# Shaping a nanobody interface against a Butyrivibrio UPF0102 protein

The starting design is a 123-residue nanobody set against a helix and a strand of its target, the UPF0102 protein SAMN02745229_00556 from Butyrivibrio. All structures and binding effects here are computed, not measured.

Target sequence: MNKHEFGMQGEDIACKFIESHGGRIIERNFRFKGGEIDVIYKDGDYIVFGEIKYRSSSTFGMAEEAVGYRKQRTISRGCDFYLTKNKLDQFTPVRFDVIALNVDERQETVKVHYVKNAFDYIPIRKMR

Starting design: QVQLQESGGGLVQPGGSLRLSCAASGFTINDYNDSWVRQAPGEGREWVSDIWGGSILRFYADSVKGRFTIARDNVKNTLYLLMDSLKSDDTAVYYCARLGGTTKMGDEADDHWGQGTQVTVSS

This is the structural model for those sequences.
Amino acid sequence: MNKHEFGMQGEDIACKFIESHGGRIIERNFRFKGGEIDVIYKDGDYIVFGEIKYRSSSTFGMAEEAVGYRKQRTISRGCDFYLTKNKLDQFTPVRFDVIALNVDERQETVKVHYVKNAFDYIPIRKMR
Amino acid sequence: QVQLQESGGGLVQPGGSLRLSCAASGFTINDYNDSWVRQAPGEGREWVSDIWGGSILRFYADSVKGRFTIARDNVKNTLYLLMDSLKSDDTAVYYCARLGGTTKMGDEADDHWGQGTQVTVSS
Repeated sequence: MNKHEFGMQGEDIACKFIESHGGRIIERNFRFKGGEIDVIYKDGDYIVFGEIKYRSSSTFGMAEEAVGYRKQRTISRGCDFYLTKNKLDQFTPVRFDVIALNVDERQETVKVHYVKNAFDYIPIRKMR
Repeated sequence: QVQLQESGGGLVQPGGSLRLSCAASGFTINDYNDSWVRQAPGEGREWVSDIWGGSILRFYADSVKGRFTIARDNVKNTLYLLMDSLKSDDTAVYYCARLGGTTKMGDEADDHWGQGTQVTVSS
């Protein structure tokens, strides 16, 4: 099993989990200049930009579920591109979530840490 | 008529164990995604664990960190939650739920819930 097949499996699990918990998937792997958004979905009134973390190593799987500031900026730009592409205004309710999966293939279990509103939108050209 | 009935709750000391049961009727439990959800006093509902229909994949919230085990008995049409190493933070009403559809991920409008069973962990 190569890295590409394993990564797609993790996204499939995350998307099915989102759907089972009330989300409606709009788009997966939204690519734009500067990066990619793993999943975009609807949850109530919110358009949600989701980061999927797929952890398989026991040591590193417990260390970090946060999204670093640089990635937060990238996802915020992806939000801007998405809203513009879909002709949605800047007052559209948006949210940034993290879905972290820790898969144990031997025991066939998945540990899930789902963080709604994991970080706030980061504006362009924030000046002092 | 779809019905879910929880049992097995009670008062337990920290570090203790409990087994919750959820007897299902009106549907075949293995055909659906089945869940445990809990609600502590004054808080919203918190998802605990899923077992997906037709699958042996089991899903756990990080908060239960290998202390809880979900299980399904297809002969008795019963869902279980085996809880070990209980903490005061585990105090809640525990609900079993069938999330909507057959084996597909649920639509909240089609969700079915039990009445709940109280678990109290106190020293």

Numbering is sequential along each chain and follows no antibody scheme. Binder R58, Y60 and D62 pair backbone to backbone with target strand residues E108, V110 and V112. On the target helix, binder F59 rests against I13, W52 against K16, and W47 against F17 and H21, while binder D50 hydrogen-bonds to H21.

Each step mutates the baseline, the best binder so far.

## Step 1: F to M at position 59, M to K at position 105

The predicted change in binding is a large decrease. In the baseline, F59 in CDR2 bridges target I13 and V110, while M105 in CDR3 has no steady partner. Flexible methionine may replace the ring poorly, but the variant cannot be placed reliably, so its contacts are unknown.

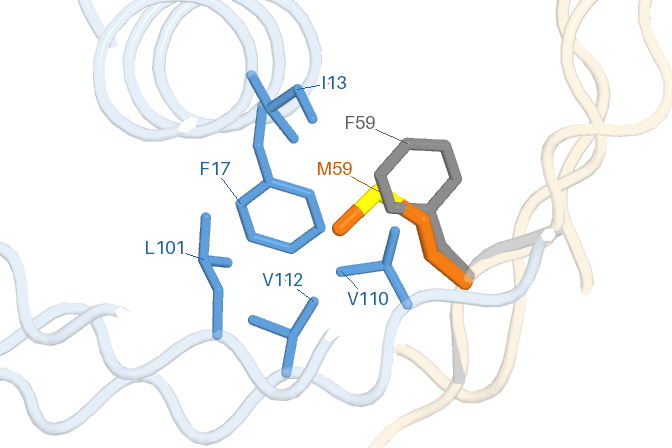
F to M at position 59 near target I13, F17 and V110, with the old side chain gray, the new orange and target residues blue. Each close-up shows one of several predicted models, with close polar atoms joined by dashes; the text counts only contacts that most of the models share.

## Step 2: W to I at position 52, M to Y at position 105

Under these mutations, the interface is expected to become much weaker. No clear binding arrangement emerges. Isoleucine may lack the broad face that W52 in CDR2 lays against target K16, although binder Y105 could also contribute.

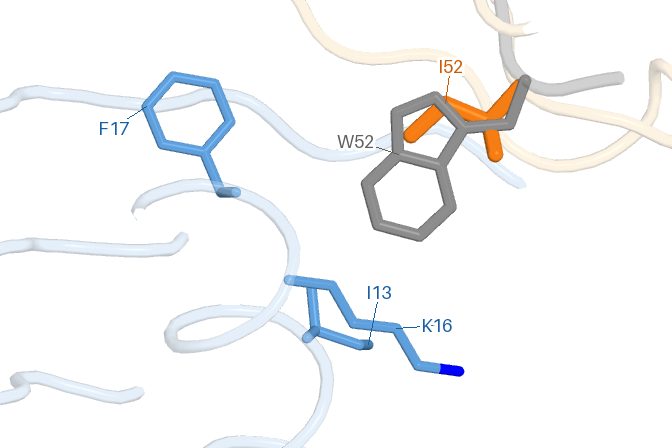
W to I at position 52 near target I13, K16 and F17.

## Step 3: R to S at position 58, G to D at position 106

Predicted binding worsens sharply, and the nanobody's placement becomes uncertain. Besides pairing with the strand, R58 in CDR2 hydrogen-bonds to the backbone of target Q107 and lies against T109. Serine may be too short for this. Binder G106 has no steady contact, but replacing it could restrict CDR3.

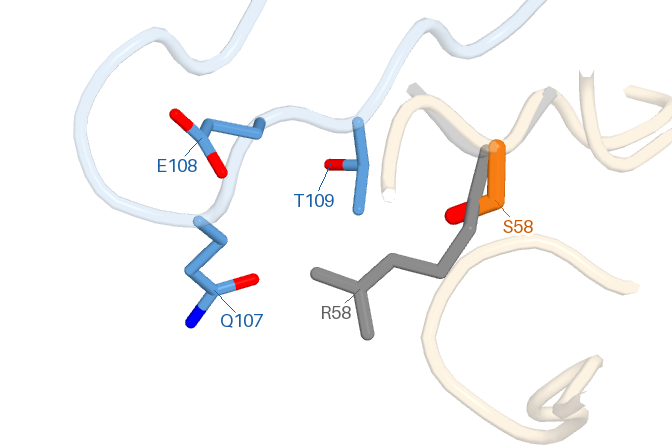
R to S at position 58 beside target Q107, E108 and T109.

## Step 4: D to N at position 50, L to N at position 57

With both asparagines in CDR2, the modelled complex is far weaker and its geometry unresolved. One removes the charge from the partner of target H21, and the other makes a nonpolar contact with target E108 polar. Either could be responsible.

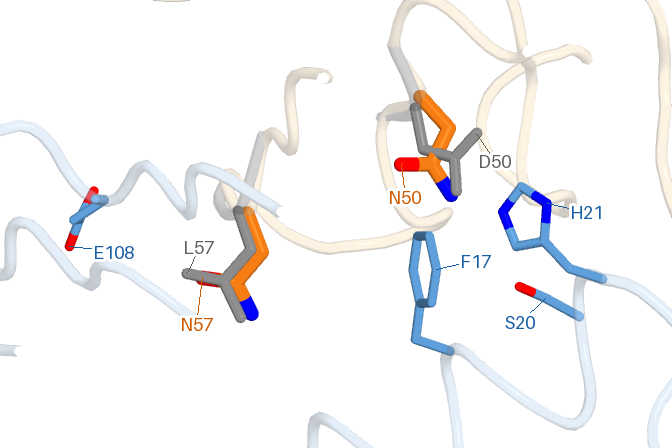
D to N at position 50 and L to N at position 57, with target H21 and E108.

## Step 5: R to H at position 58, E to I at position 108

The predicted interface is plausibly much less stable, with no dependable fit. Histidine may lack arginine's reach toward target Q107. The binder's own E108, in CDR3, has no steady contact to lose, so its part is unclear.

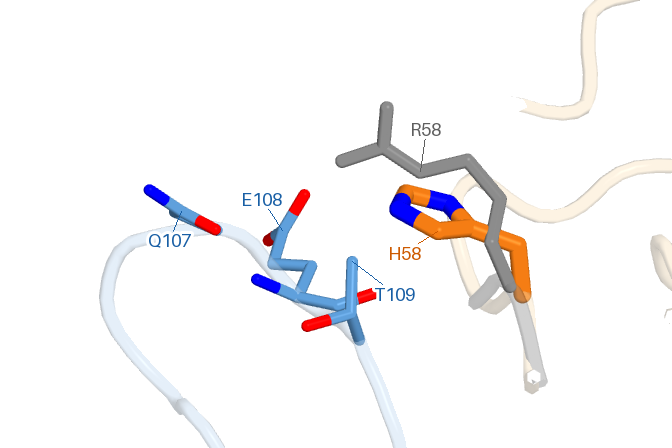
R to H at position 58 beside target Q107, E108 and T109.

## Step 6: W to F at position 52, L to R at position 57

Computed binding shows a large decrease, and the new contacts cannot be assigned. Phenylalanine offers target K16 a smaller ring. Arginine could in principle attract target E108, but any such benefit fails to rescue the pair.

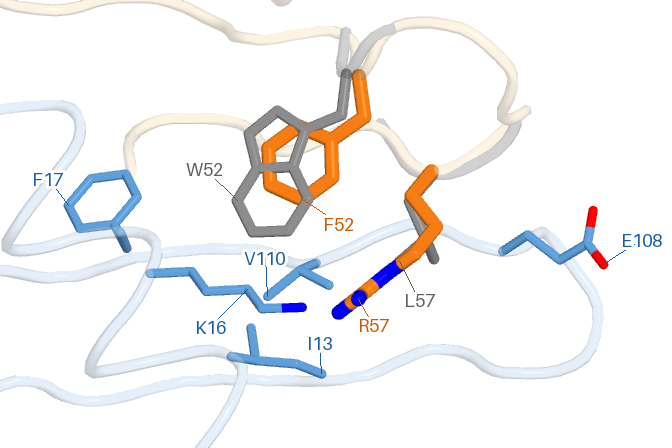
W to F at position 52 and L to R at position 57, with target K16, F17 and E108.

## Step 7: L to Y at position 57, M to E at position 105

Under this pair, the interface is predicted to become far weaker, with no settled orientation. Tyrosine may be too bulky where leucine meets target E108, or the added charge may disturb CDR3.

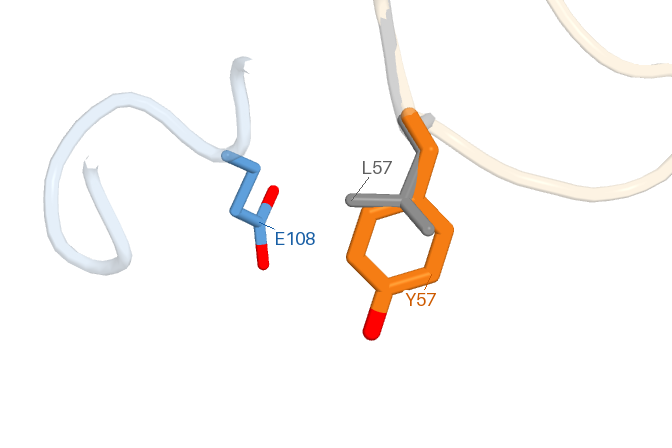
L to Y at position 57 beside target E108.

## Step 8: I to N at position 56, T to G at position 103

Predicted binding improves, and both mutations enter the baseline. In CDR2, I56 lies against target E108, which N56 only grazes. In CDR3, T103 has no steady contact, whereas G103 brushes target G22 and G23.

Elsewhere, binder L57 gains packing against target V110, and binder D62 forms a salt bridge with target K111. Glycine's backbone freedom may let CDR3 approach the loop beyond the helix, but neither mutation is tested alone.

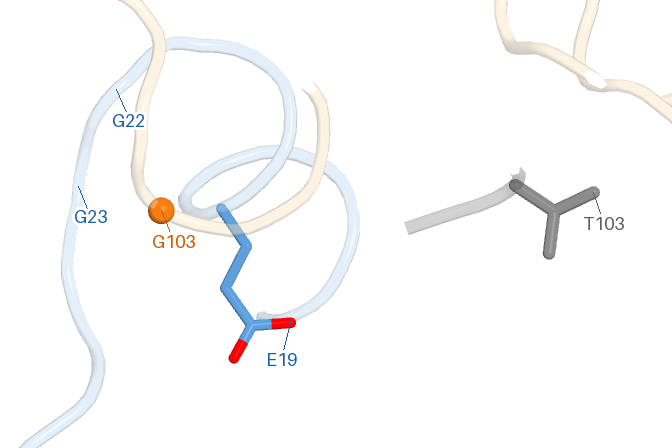
T to G at position 103 near target E19, G22 and G23.

## Step 9: W to Y at position 52, T to S at position 102

When these mutations are introduced, the modelled complex is much weaker and has no trustworthy arrangement. Baseline W52 now covers target K16 and F17, and T102 in CDR3 meets target E19. Both replacements are smaller, so either might cost packing.

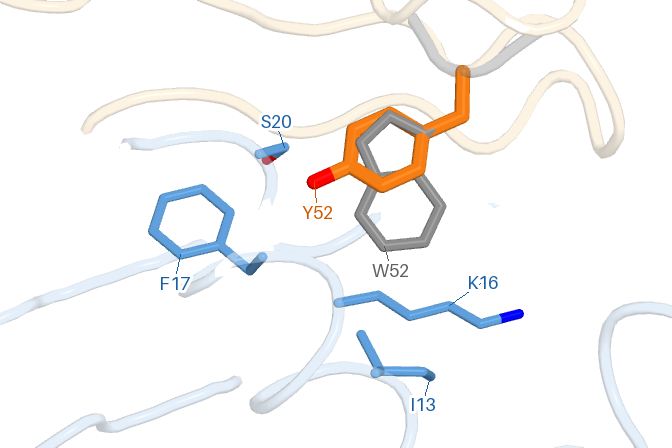
W to Y at position 52 near target K16, F17 and S20.

## Step 10: T to S at position 102, D to Y at position 110

The predicted interface is plausibly far more stable, and both CDR3 mutations are carried forward. S102 gives up threonine's packing against target E19 for a light touch on G22. Y110 skims target H21, where aspartate has no steady contact.

These faint contacts hardly explain the gain. It may be indirect, since binder N33 now hydrogen-bonds to target S20, while binder W52 and L99 settle against target S20 and H21, respectively. Because S102 is accommodated here, Y52 looks the likelier cause of the loss in step 9.

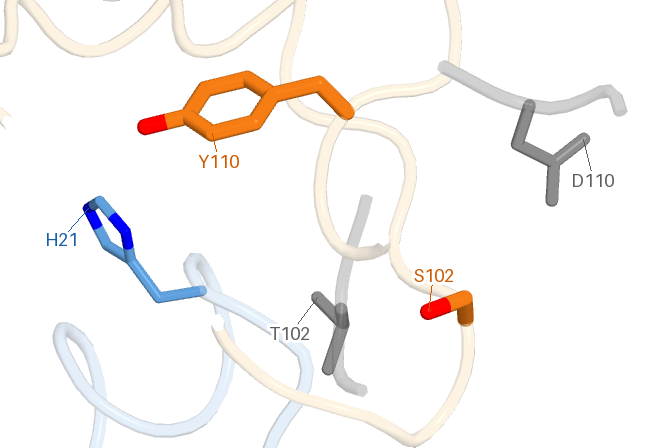
T to S at position 102 and D to Y at position 110, with target H21.

## Step 11: R to D at position 58, G to N at position 101

The expected effect on binding is a steep decrease, with the docking left uncertain. Aspartate, like serine and histidine, is shorter than arginine and may miss target Q107. Binder G101 has no steady partner, though asparagine could reshape CDR3.

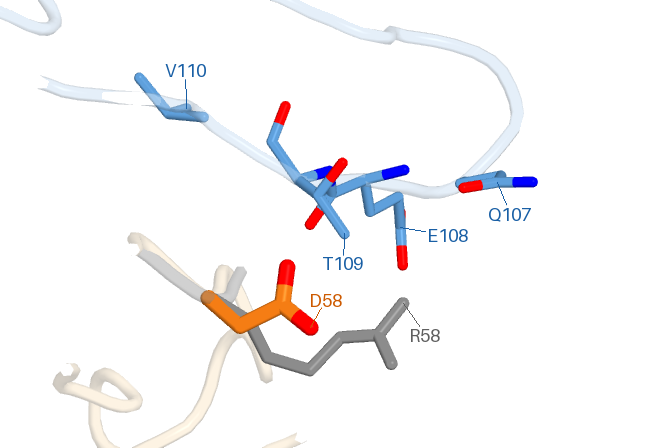
R to D at position 58 beside target Q107 through V110.

## Step 12: G to R at position 103, M to L at position 105

Under these mutations, the computed interface becomes much weaker and poorly defined. In the current baseline, G103 makes backbone hydrogen bonds with target G22 and G44. Binder M105 now nestles among target I18, H21, G22, G23, Y41, D43 and Y114, and its backbone bonds to D43. Arginine may crowd the loops, and branched leucine may fit the pocket less well than methionine.

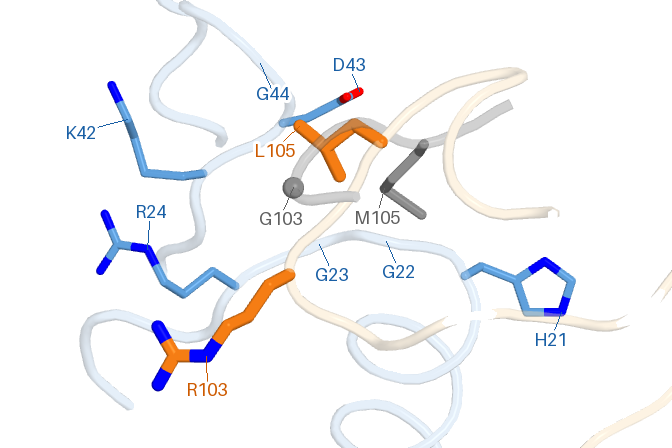
G to R at position 103 and M to L at position 105, with target G22, D43 and G44.

## Step 13: D to S at position 50, M to L at position 105

Modelled binding worsens greatly, leaving no reliable placement. Serine may not reach target H21 as aspartate does. Leucine again accompanies a loss, but its own cost is not isolated.

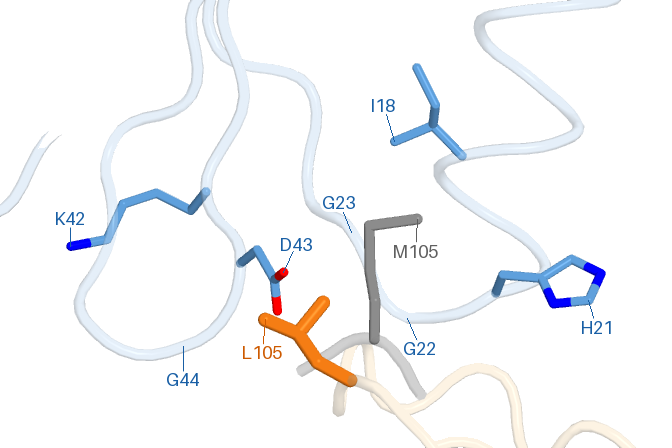
M to L at position 105 among target I18, H21 and D43.

## Step 14: N to Q at position 33, A to L at position 109

With these larger side chains, the predicted complex is far weaker and its structure uncertain. Baseline N33 in CDR1 bonds to target S20, and A109 in CDR3 sits against target H21. There may be little spare room beside the helix.

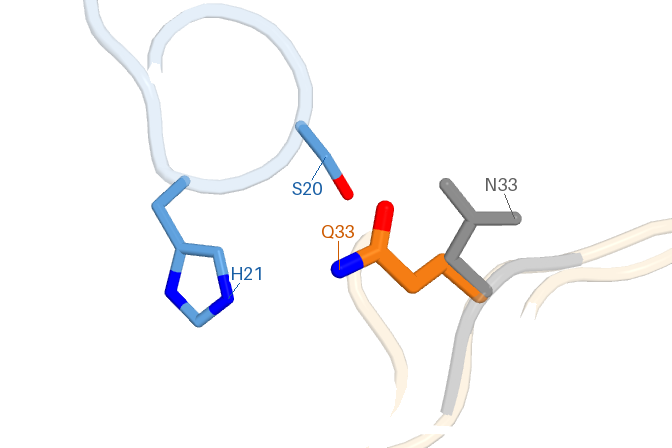
N to Q at position 33 near target S20 and H21.

## Step 15: D to M at position 34, W to Y at position 52

The modelled interface is plausibly much less stable, and the nanobody shifts. Y52 keeps none of tryptophan's packing against target K16, F17 and S20. Binder G103 loses its bond to target G22, and binder M105 leaves target I18. Position 34 in CDR1 has no steady contact before or after, which points toward the lost tryptophan without excluding an indirect effect of M34.

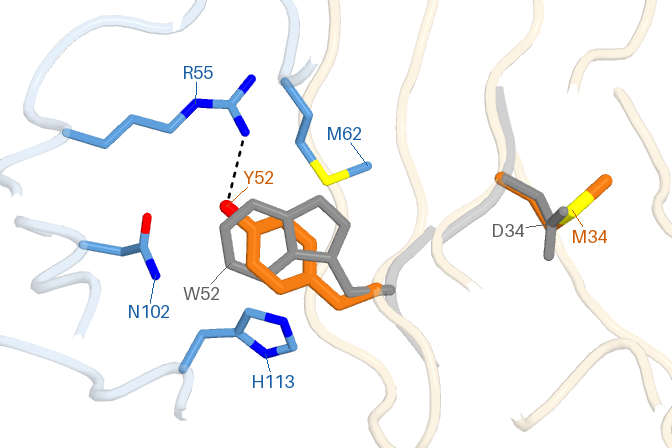
D to M at position 34 and W to Y at position 52, with target R55, M62, N102 and H113.

## Step 16: D to S at position 50, R to H at position 58

The predicted change in binding is a large decrease, with no clear bound arrangement. The pair may weaken two anchors together, the hydrogen bonds to target H21 and Q107.

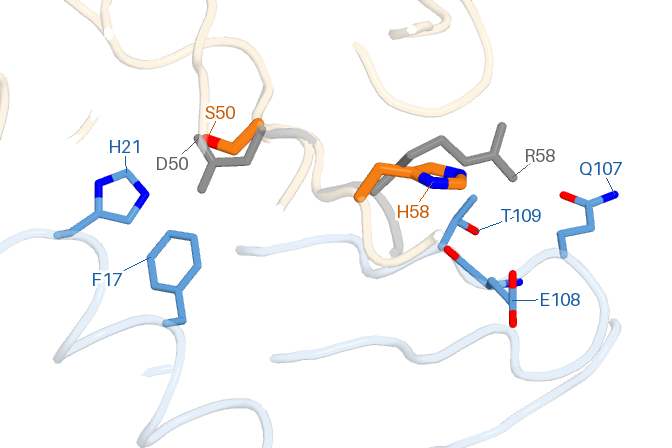
D to S at position 50 and R to H at position 58, with target H21, Q107 and T109.

## What this target wants from a binder

The best design comes from step 10 and carries N56, S102, G103 and Y110. Its modelled interface is confident, and it is predicted to bind far better than the start.

Final design: QVQLQESGGGLVQPGGSLRLSCAASGFTINDYNDSWVRQAPGEGREWVSDIWGGSNLRFYADSVKGRFTIARDNVKNTLYLLMDSLKSDDTAVYYCARLGGSGKMGDEAYDHWGQGTQVTVSS

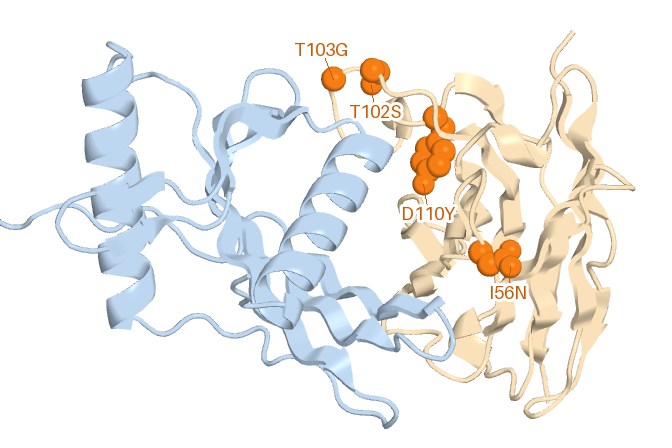
The final complex, with the target pale blue, the binder pale orange and side chains that differ from the start as orange spheres.

The predictions favor backbone pairing of binder positions 58, 60 and 62 with the target strand, supported by leucine at 57 and a long arginine at 58. Against the helix, they favor aromatic W47, W52 and F59, short hydrogen-bonding side chains at 33 and 50, and nonpolar L99 and small A109 beside target H21. In CDR3, they favor glycine at 103 against the target loops and flexible methionine at 105 in the neighboring pocket.

Every mutation comes in a pair, so individual preferences remain inferences: N56 is favored together with G103, and S102 together with Y110. Within that limit, the predictions argue against shrinking binder W52 or R58, replacing D50, L57, F59 or M105, and adding bulk at positions 33, 103 or 109.